# An antibody Fv against an Acinetobacter DUF1496 protein

The starting design is an antibody Fv that sits against a DUF1496 domain-containing protein from Acinetobacter, using both its heavy chain (HC) and its light chain (LC) to cover a patch of strands and loops. Nothing here was measured experimentally; structures and binding effects alike are computational predictions.

Target sequence: MMLGLIIFSPMAHAKNETWLAGTRYKGQLTIPMGNQTLLWKCNGSVCRVSGSFTHTLSLEACQALVKRTGPLRFFKNTQGKIWTYNSKELAECNKTAR

Starting design: VH: QVQLQESGPGLVKPSETLSLTCTVSGFSVKEYDAHWVRQAPGKGLEWLGVILSEGDTFYNTPFTSRLTISVDTSKNQFSLKLSSVTAADTAVYYCARLDVDDGDHWGQGTLVTVSS VL: EIVLTQSPDFQSVTPKEKVTITCRASQSVHKYLHWYQQKPDQSPKLLIKHASESVSGIPSRFSGSGSGTDFTLTINSLEAEDAATYYCQQDYADPLTFGQGTKLEIK

The two are predicted to dock like this:
């Protein structure tokens, strides 16, 4: 179980994660967010990004996305966390939408 | 060429489960959301729910306890199950791809009658 | 959920006249409001997307306007084949919702 590698891995801090955003935007978007650059792939129904993230969902990432796509129908991950139209987080995100 | 086609029993008994299948051609069920919409005779359109391309579902509030939408990627099909039906569930049921920038695509609809 | 309220519910109209149908959303949907036409015994058909954008294959007499909460579908010179029920629909937020419909008949 214990290896020195667990200590070298960014142990529970950065995880492989996928975020999905409900939007009709179609295309690819390269969006800076803090220390990362996110490549969103959007198919006209959902935008998707995968990477090593420290957050289950990020308001900063959502806000950066909506400036390009317009407001989102939802913002979620693949681990059961979702912001819908009733959430404070999605409402705050969509305030910055183009 | 995008096509959607509903199939399933046209008559369902009260308290049983209504089951429908939407067979899709011209796109992969992995790439697009699929919606189910129904219309009671003489009434308006009622959105039931959606399954997103990645598998998540959203259901209209009155149906959250009775509705299941699923996908079978090997058959390129979507499915709808509505449990505990009553006469109020009598309607034409549509499956649809509602991505307006790629054009809307609807099945022809299938009438389901709930009757003893 | 976001409620869409159409007006009028029903309208009887003379051919070649201008028809206006309105849709009010219970909260802002920005431009994510679409119009559908449904003729008897047919599936719905998209007429206008994103409040005002044209759809390929739809006659130019159909136009849309509005943003936020107040939207209008206009048929500039009504044709007999336009007798149908018209629905607004929003996809700004899940769950998606339709308006209750506006039925147009020809006098």
């Amino acid at each position: 179980m214990m290896l020195g590698l667990i200590i070298f891995s960014p142990m529970a801090h950065a995880k492989n994660e996928t975020w999905l955003a409900g939007t009709r935007y179609k295309g690819q978007l390269t969006i800076p967010m803090g220390n990362q650059t996110l490549l969103w792939k959007c198919n006209g129904s959902v935008c998707r990004v995968s990477g090593s993230f420290t957050h289950t969902l990020s308001l900063e990432a959502c806000q950066a996305l909506v400036k390009r796509t317009g407001p989102l129908r939802f913002f979620k991950n693949t681990q059961g966390k979702i912001w819908t139209y009733n959430s404070k987080e999605l409402a705050e995100c969509n305030k910055t939408a183009r | 060429q995008v096509q959607l086609q509903e199939s399933g029993p046209g008559l369902v008994k009260p308290s049983e489960t209504l089951s429908l299948t939407c067979t899709v051609s011209g796109f992969s069920v992995k790439e697009y959301d699929a919606h189910w919409v129904r219309q009671a005779p003489g009434k308006g359109l009622e959105w039931l729910g959606v399954i997103l391309s990645e598998g998540d579902t959203f259901y209209n509030t009155p149906f959250t306890s009775r509705l299941t939408i699923s996908v079978d990627t090997s058959k390129n099909q979507f499915s709808l199950k509505l449990s505990s039906v009553t006469a109020a569930d009598t309607a034409v049921y549509y499956c649809a791809r509602l991505d307006v920038d790629d054009g809307d695509h609807w099945g022809q609809g299938t009438l389901v009658t709930v009757s003893s | 959920e976001i409620v869409l309220t159409q007006s009028p519910d029903f309208q009887s109209v003379t051919p070649k006249e201008k028809v206006t149908i309105t849709c009010r959303a219970s909260q802002s949907v920005h431009k994510y409001l679409h119009w559908y036409q449904q003729k008897p015994d047919q599936s719905p058909k998209l007429l206008i997307k994103h409040a005002s954008e044209s759809v390929s294959g739809i006659p130019s007499r159909f136009s849309g306007s509005g943003s936020g909460t107040d939207f209008t579908l206009t048929i500039n010179s009504l044709e007999a084949e336009d007798a149908a029920t018209y629905y607004c629909q929003q996809d700004y937020a899940d769950p998606l919702t339709f308006g209750q419909g506006t039925k147009l008949e020809i006098k």

Numbering runs sequentially along each chain rather than by an antibody scheme. Binder residues carry HC or LC, and residues without a prefix belong to the target.

The site is rich in basic side chains, and the Fv meets them with aspartates. HC D99 and LC D91 pair with R24, HC D33 and LC D94 with R73, HC D56 with K76, and HC D102 with K26. Among these salt bridges lie patches of nonpolar contact. HC L52 and HC F58 rest on the strand residue F74, while LC H30, LC Y32 and LC Y92 gather around P71 in a target loop. LC A93 and LC P95 lie against Y85.

## The contacts around Y85, F74 and P71

The first mutant carries LC P95Y in CDR-L3, and the modelled interface deteriorates. The proline lies against Y85, whereas the tyrosine version cannot be placed on the target with confidence. Proline offers a compact nonpolar ring and also restrains the backbone, so a large aromatic may disturb both the fit and the shape of the loop.

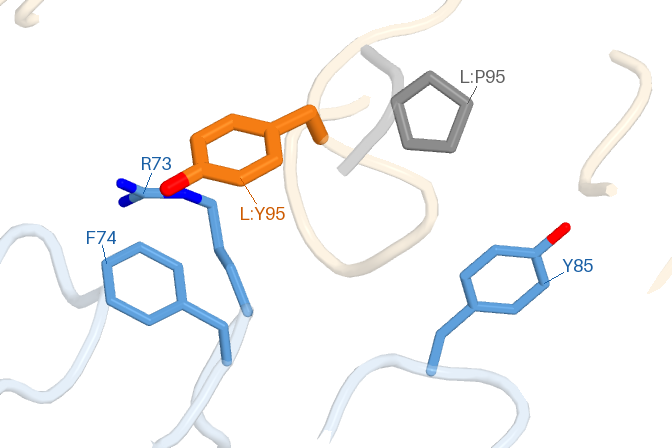
LC P95Y is laid onto the earlier design's pose near R73, F74 and Y85, with the old side chain in gray, the new one in orange and target residues in blue. The close-ups each come from a single predicted structure, whose polar contacts are dashed; the description keeps to bonds found in a majority of the models.

With HC F58I in CDR-H2, the Fv is expected to be a weaker binder than the starting design. The phenylalanine spans F74 and I82, and no reliable pose emerges for its replacement. Isoleucine is also hydrophobic, but it is shorter and branches close to the backbone, which suggests that this patch needs the reach and flat face of a ring.

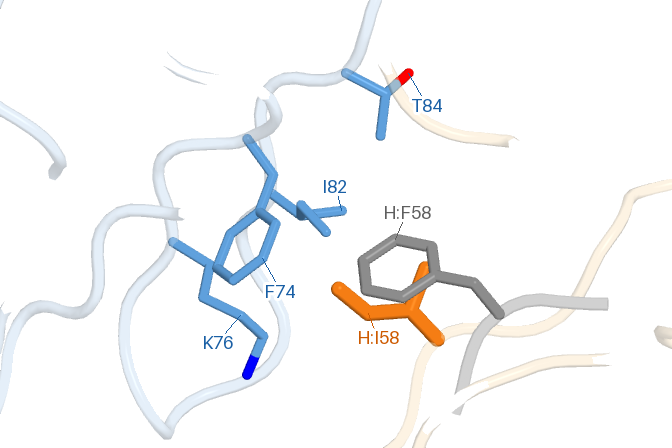
HC F58I is shown beside target residues F74, K76, I82 and T84.

LC Y32F, in CDR-L1, makes the modelled interface deteriorate. The tyrosine leans on P71, and although phenylalanine keeps the ring, the mutant's position on the target is uncertain. That packing contact does not explain the result. Since only the hydroxyl is removed, a polar role for it is a reasonable inference.

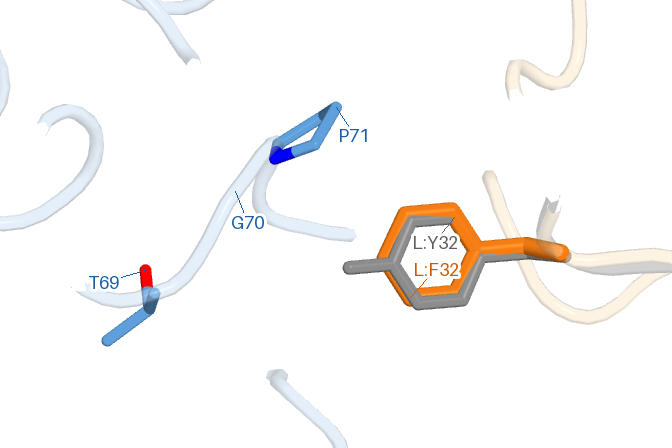
LC Y32F appears with target residues T69, G70 and P71.

Nearby in the same loop, LC H30V gives what is expected to be a weaker binder. The histidine touches P71, while the valine mutant has no dependable binding geometry. A short, branched side chain may fail to reach the target from here, and it has no polar group to offer.

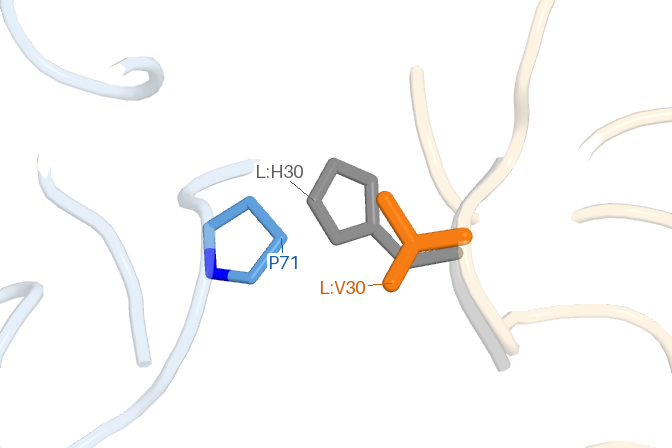
LC H30V is overlaid on the earlier design's pose next to target P71.

The modelled interface deteriorates with LC Y92L in CDR-L3. This tyrosine also rests against P71, and with leucine the complex is too uncertain to read contacts from. Aromatic faces stack well on proline rings, an interaction that an aliphatic side chain probably reproduces poorly. The starting design remains the best design so far.

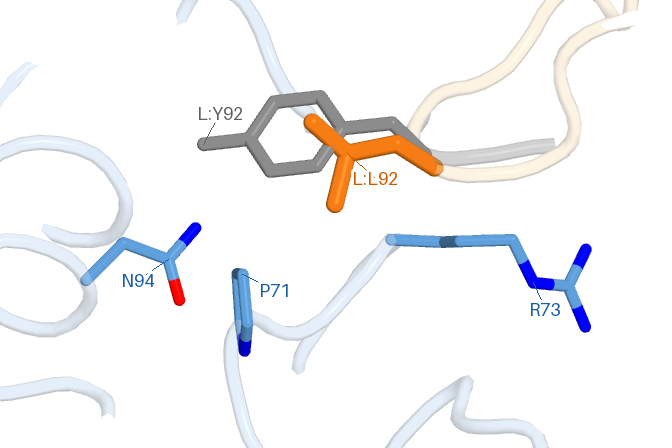
LC Y92L is drawn with target residues P71, R73 and N94.

## The heavy chain at the S45 loop

The mutant with HC S53G in CDR-H2 is expected to be a weaker binder. The serine only grazes N43, yet the glycine version has no well-defined placement. So marginal a contact hardly accounts for the loss; glycine may instead loosen a loop that has to present its neighbours to the target.

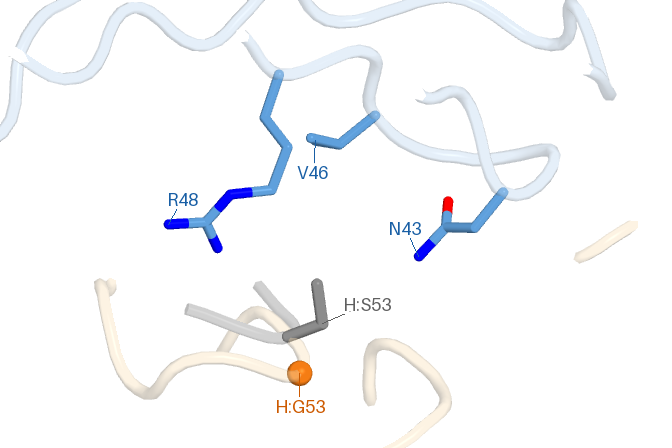
HC S53G is seen alongside target residues N43, V46 and R48.

When CDR-H1 takes the replacement HC D33N, the modelled interface deteriorates. The aspartate hydrogen-bonds to S45 and forms a salt bridge with R73, while the asparagine mutant yields no trustworthy pose. Asparagine has nearly the same size and can still form hydrogen bonds, so the missing negative charge is the likeliest cause.

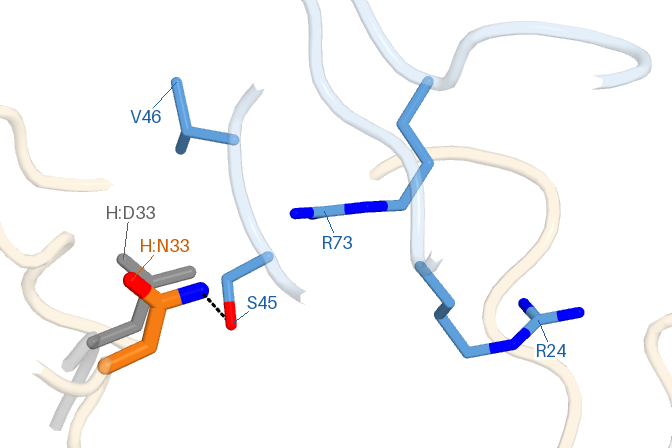
HC D33N is shown among target residues R24, S45, V46 and R73.

With HC S53T, the modelled interface improves greatly. Where serine merely brushes N43, threonine packs against S45 and hydrogen-bonds to it through both backbone and side chain. Threonine keeps the hydroxyl, adds a methyl group and restricts the local conformation. Together with the glycine result, this suggests that the position benefits from a small polar residue held firmly in place.

The Fv also shifts on the target. HC F58 gains contact with R73, and LC H30 hydrogen-bonds to the backbone of A97. In exchange, LC E1 and LC A93 let go of Y85, and LC K31 comes close to the similarly charged R98, so the gain probably reflects the balance of the whole rearrangement. This mutant becomes the best design so far, and HC T53 is carried forward.

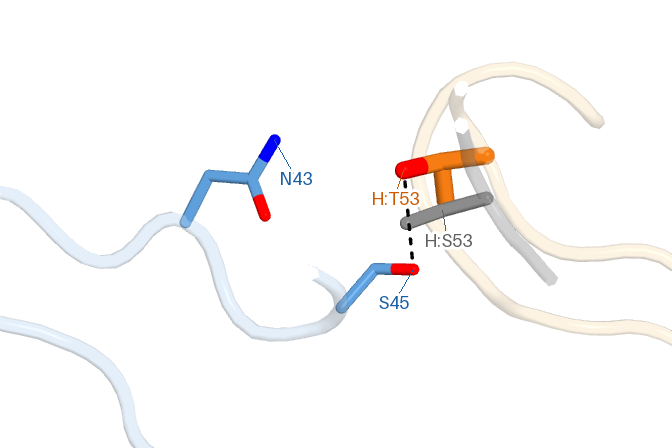
HC S53T is shown near target N43 and S45, with the old binder laid onto the new pose.

## Around R24, F74 and the target's C-terminal end

On this new background, LC D91E in CDR-L3 is expected to give a much weaker binder. The aspartate forms a salt bridge with R24, but the glutamate mutant cannot be positioned reliably. Charge is conserved, which points to geometry: in this setting, an extra methylene may be hard to accommodate while keeping the carboxylate on the arginine.

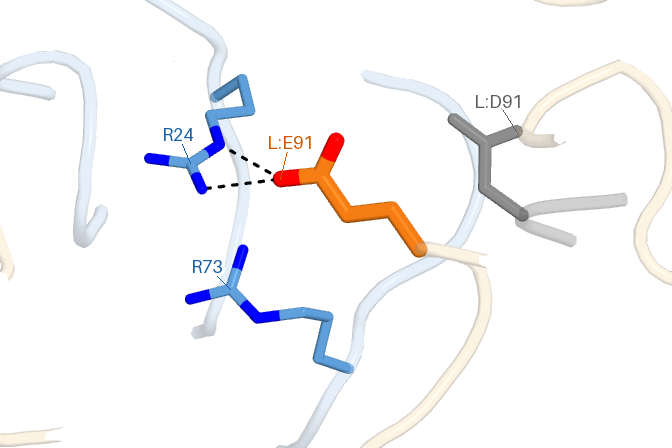
LC D91E is drawn beside target residues R24 and R73.

HC L52W, in CDR-H2, causes the modelled interface to deteriorate sharply. In the shifted pose the leucine fits against R73 and F74, and tryptophan leaves no convincing arrangement of the complex. The indole is probably too large for this space, and it could also displace the adjacent HC T53 from S45.

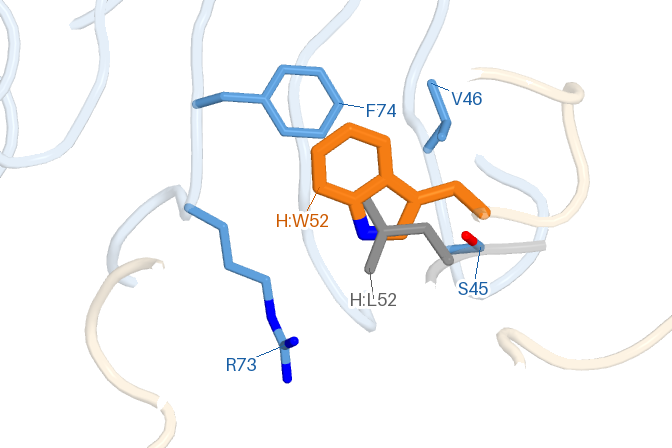
HC L52W appears with target residues S45, V46, R73 and F74.

A far weaker binder is expected from LC H30Y. In the best design so far, the histidine lies against K95 and A97 and hydrogen-bonds to the A97 backbone. The tyrosine mutant's pose is unresolved. Its longer, rigid side chain may be unable to bring a donor to that backbone without crowding the end of the target chain.

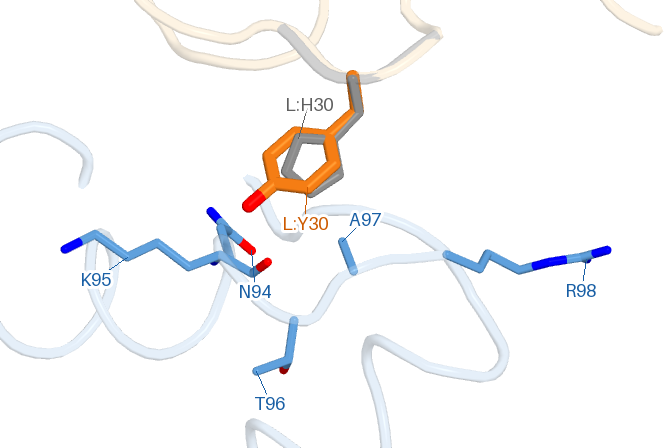
LC H30Y is superimposed on the earlier design's pose beside target residues N94 through R98.

With HC L98W in CDR-H3, the modelled interface deteriorates severely. The leucine hydrogen-bonds to R24 through its backbone, and the mutant has no credible pose. Tryptophan could in principle make the same bond, so the contact alone is no explanation. Its bulk may distort the loop or the packing within the Fv.

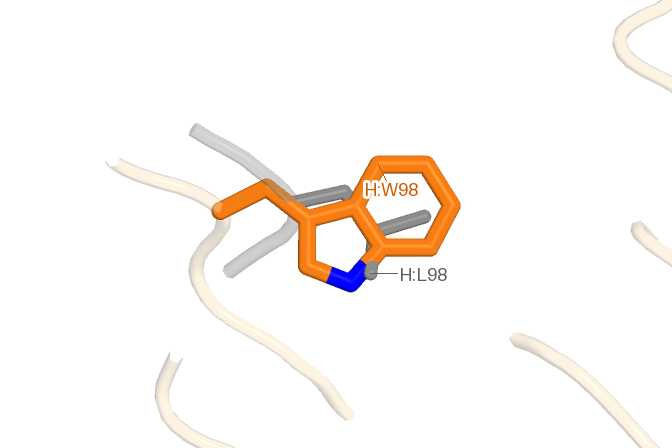
HC L98W is laid onto the earlier design's pose, with no target residue near enough to be drawn.

The mutant carrying LC H30K is expected to be a stronger binder. The histidine hydrogen-bonds to the backbone of A97, whereas lysine reaches the backbones of both K95 and A97, although LC Y92 loses its contact with N94. A flexible chain ending in an ammonium group suits the carbonyls left exposed at the end of a helix, and K95 lies in just such a helical turn. This reading also fits valine, which has no side-chain donor, and tyrosine, whose donor sits on a rigid ring. LC K30 joins HC T53 in the best design so far.

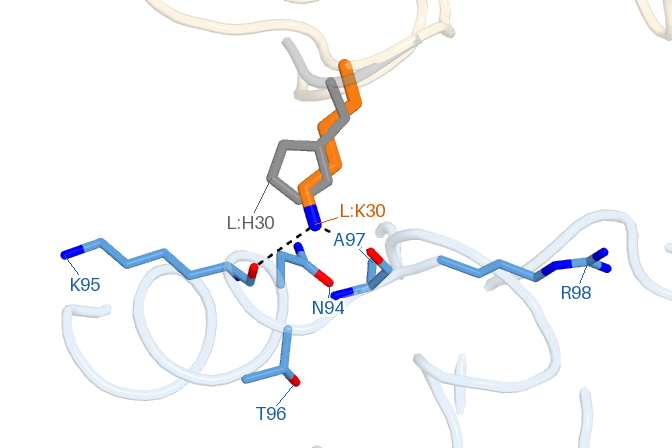
LC H30K is shown with target residues N94, K95, T96, A97 and R98.

LC D91E is now made with LC K30 in place, and the modelled interface improves. Glutamate keeps the salt bridge that aspartate makes with R24, while the contacts around it change: HC D101 takes over from HC D99 as a salt-bridge partner of R24, and LC Y92 regains N94.

The same replacement is strongly unfavorable when LC position 30 is histidine, and that is the only sequence difference between the backgrounds. Perhaps the lysine seats the light chain in a way that leaves room for the longer acid, though the contacts do not establish a mechanism. LC E91 is kept in the best design so far.

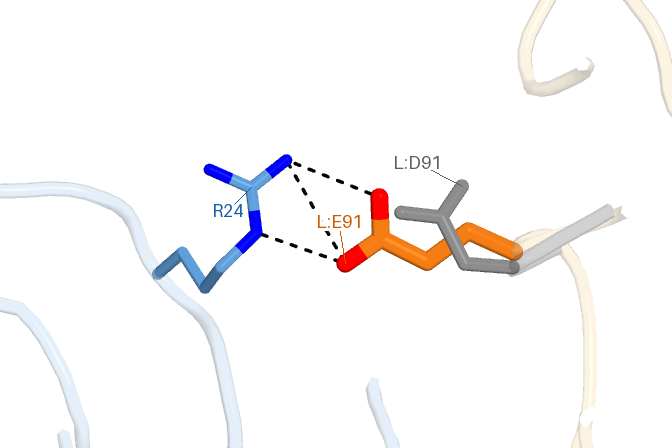
LC D91E is seen next to target R24.

Replacing that glutamate, in LC E91W, is expected to produce a much weaker binder. The carboxylate that pairs with R24 is gone, and the mutant has no secure placement. Tryptophan can stack against arginine in some sites, but here a bulky neutral ring appears to be a poor substitute for an acid.

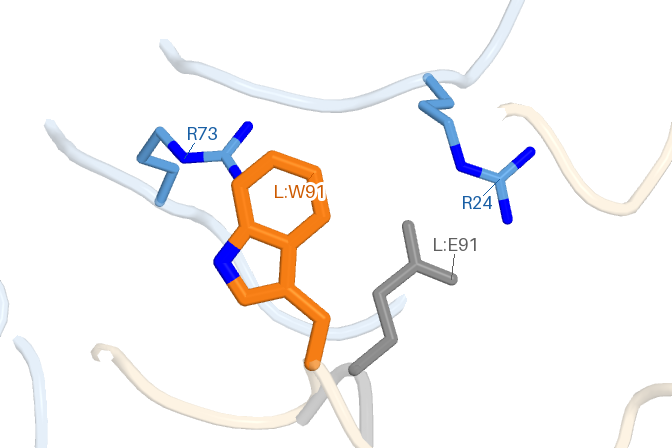
LC E91W is overlaid on the earlier design's pose near target R24 and R73.

The modelled interface deteriorates greatly with HC L52Y. At this stage the leucine rests on F74, and tyrosine touches both R73 and F74. Elsewhere, HC D56 gains packing against K76, HC D99 recovers its salt bridge with R24, and LC L96 meets R73, while HC F58 loses R73. These changes do not readily explain so large a decline. Since tryptophan also fares badly here, an aromatic ring may fit only at the cost of strain or poorer packing nearby. HC L52 stays.

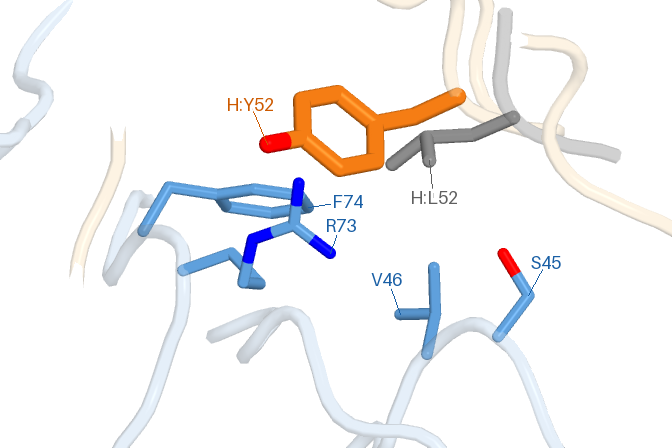
HC L52Y is drawn among target residues S45, V46, R73 and F74.

## The interface as a whole

The best design overall combines HC S53T, LC H30K and LC D91E. Its interface is predicted with confidence, and it is expected to be a far stronger binder than the starting design.

Final design: VH: QVQLQESGPGLVKPSETLSLTCTVSGFSVKEYDAHWVRQAPGKGLEWLGVILTEGDTFYNTPFTSRLTISVDTSKNQFSLKLSSVTAADTAVYYCARLDVDDGDHWGQGTLVTVSS VL: EIVLTQSPDFQSVTPKEKVTITCRASQSVKKYLHWYQQKPDQSPKLLIKHASESVSGIPSRFSGSGSGTDFTLTINSLEAEDAATYYCQQEYADPLTFGQGTKLEIK

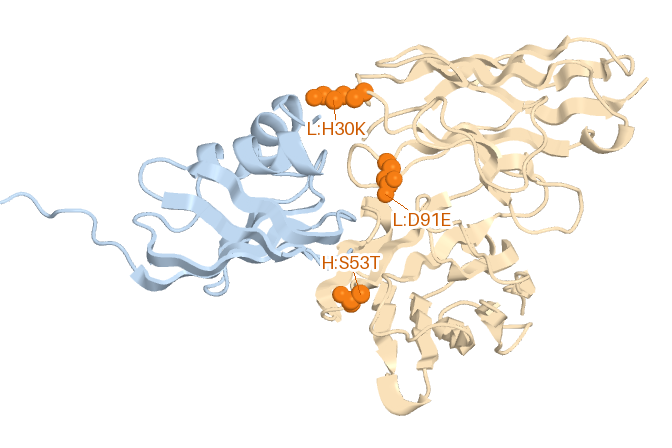
The whole final complex is shown with the target in pale blue, the binder in pale orange and the side chains changed by HC S53T, LC H30K and LC D91E as orange spheres.

The predictions favor a binder that meets this target's basic residues with acids. LC E91 and HC D101 pair with R24, HC E54 with R48, LC D94 with R73, and HC D56 with K76. At LC position 91 the preferred length depends on context, with glutamate favored only in the presence of LC K30. At the S45 loop, the preference is for small hydrogen-bonding residues: threonine over serine or glycine at HC position 53, and aspartate over asparagine at HC position 33.

The nonpolar contacts appear to depend on shape. The models favor leucine at HC position 52 and phenylalanine at HC position 58 against F74, and proline at LC position 95 against Y85. Around P71 they favor LC Y32 and LC Y92, which in the final design also hydrogen-bond to the backbones of R98 and N94, respectively. The backbone at K95 and A97 is best served by a long, flexible donor, the lysine at LC position 30.

The predictions argue against large aromatics at HC positions 52 and 98 and LC positions 30, 91 and 95, and equally against trimming the aromatics already lying on F74 and P71. They favor keeping that packing intact and adjusting the reach and rigidity of the polar side chains around it.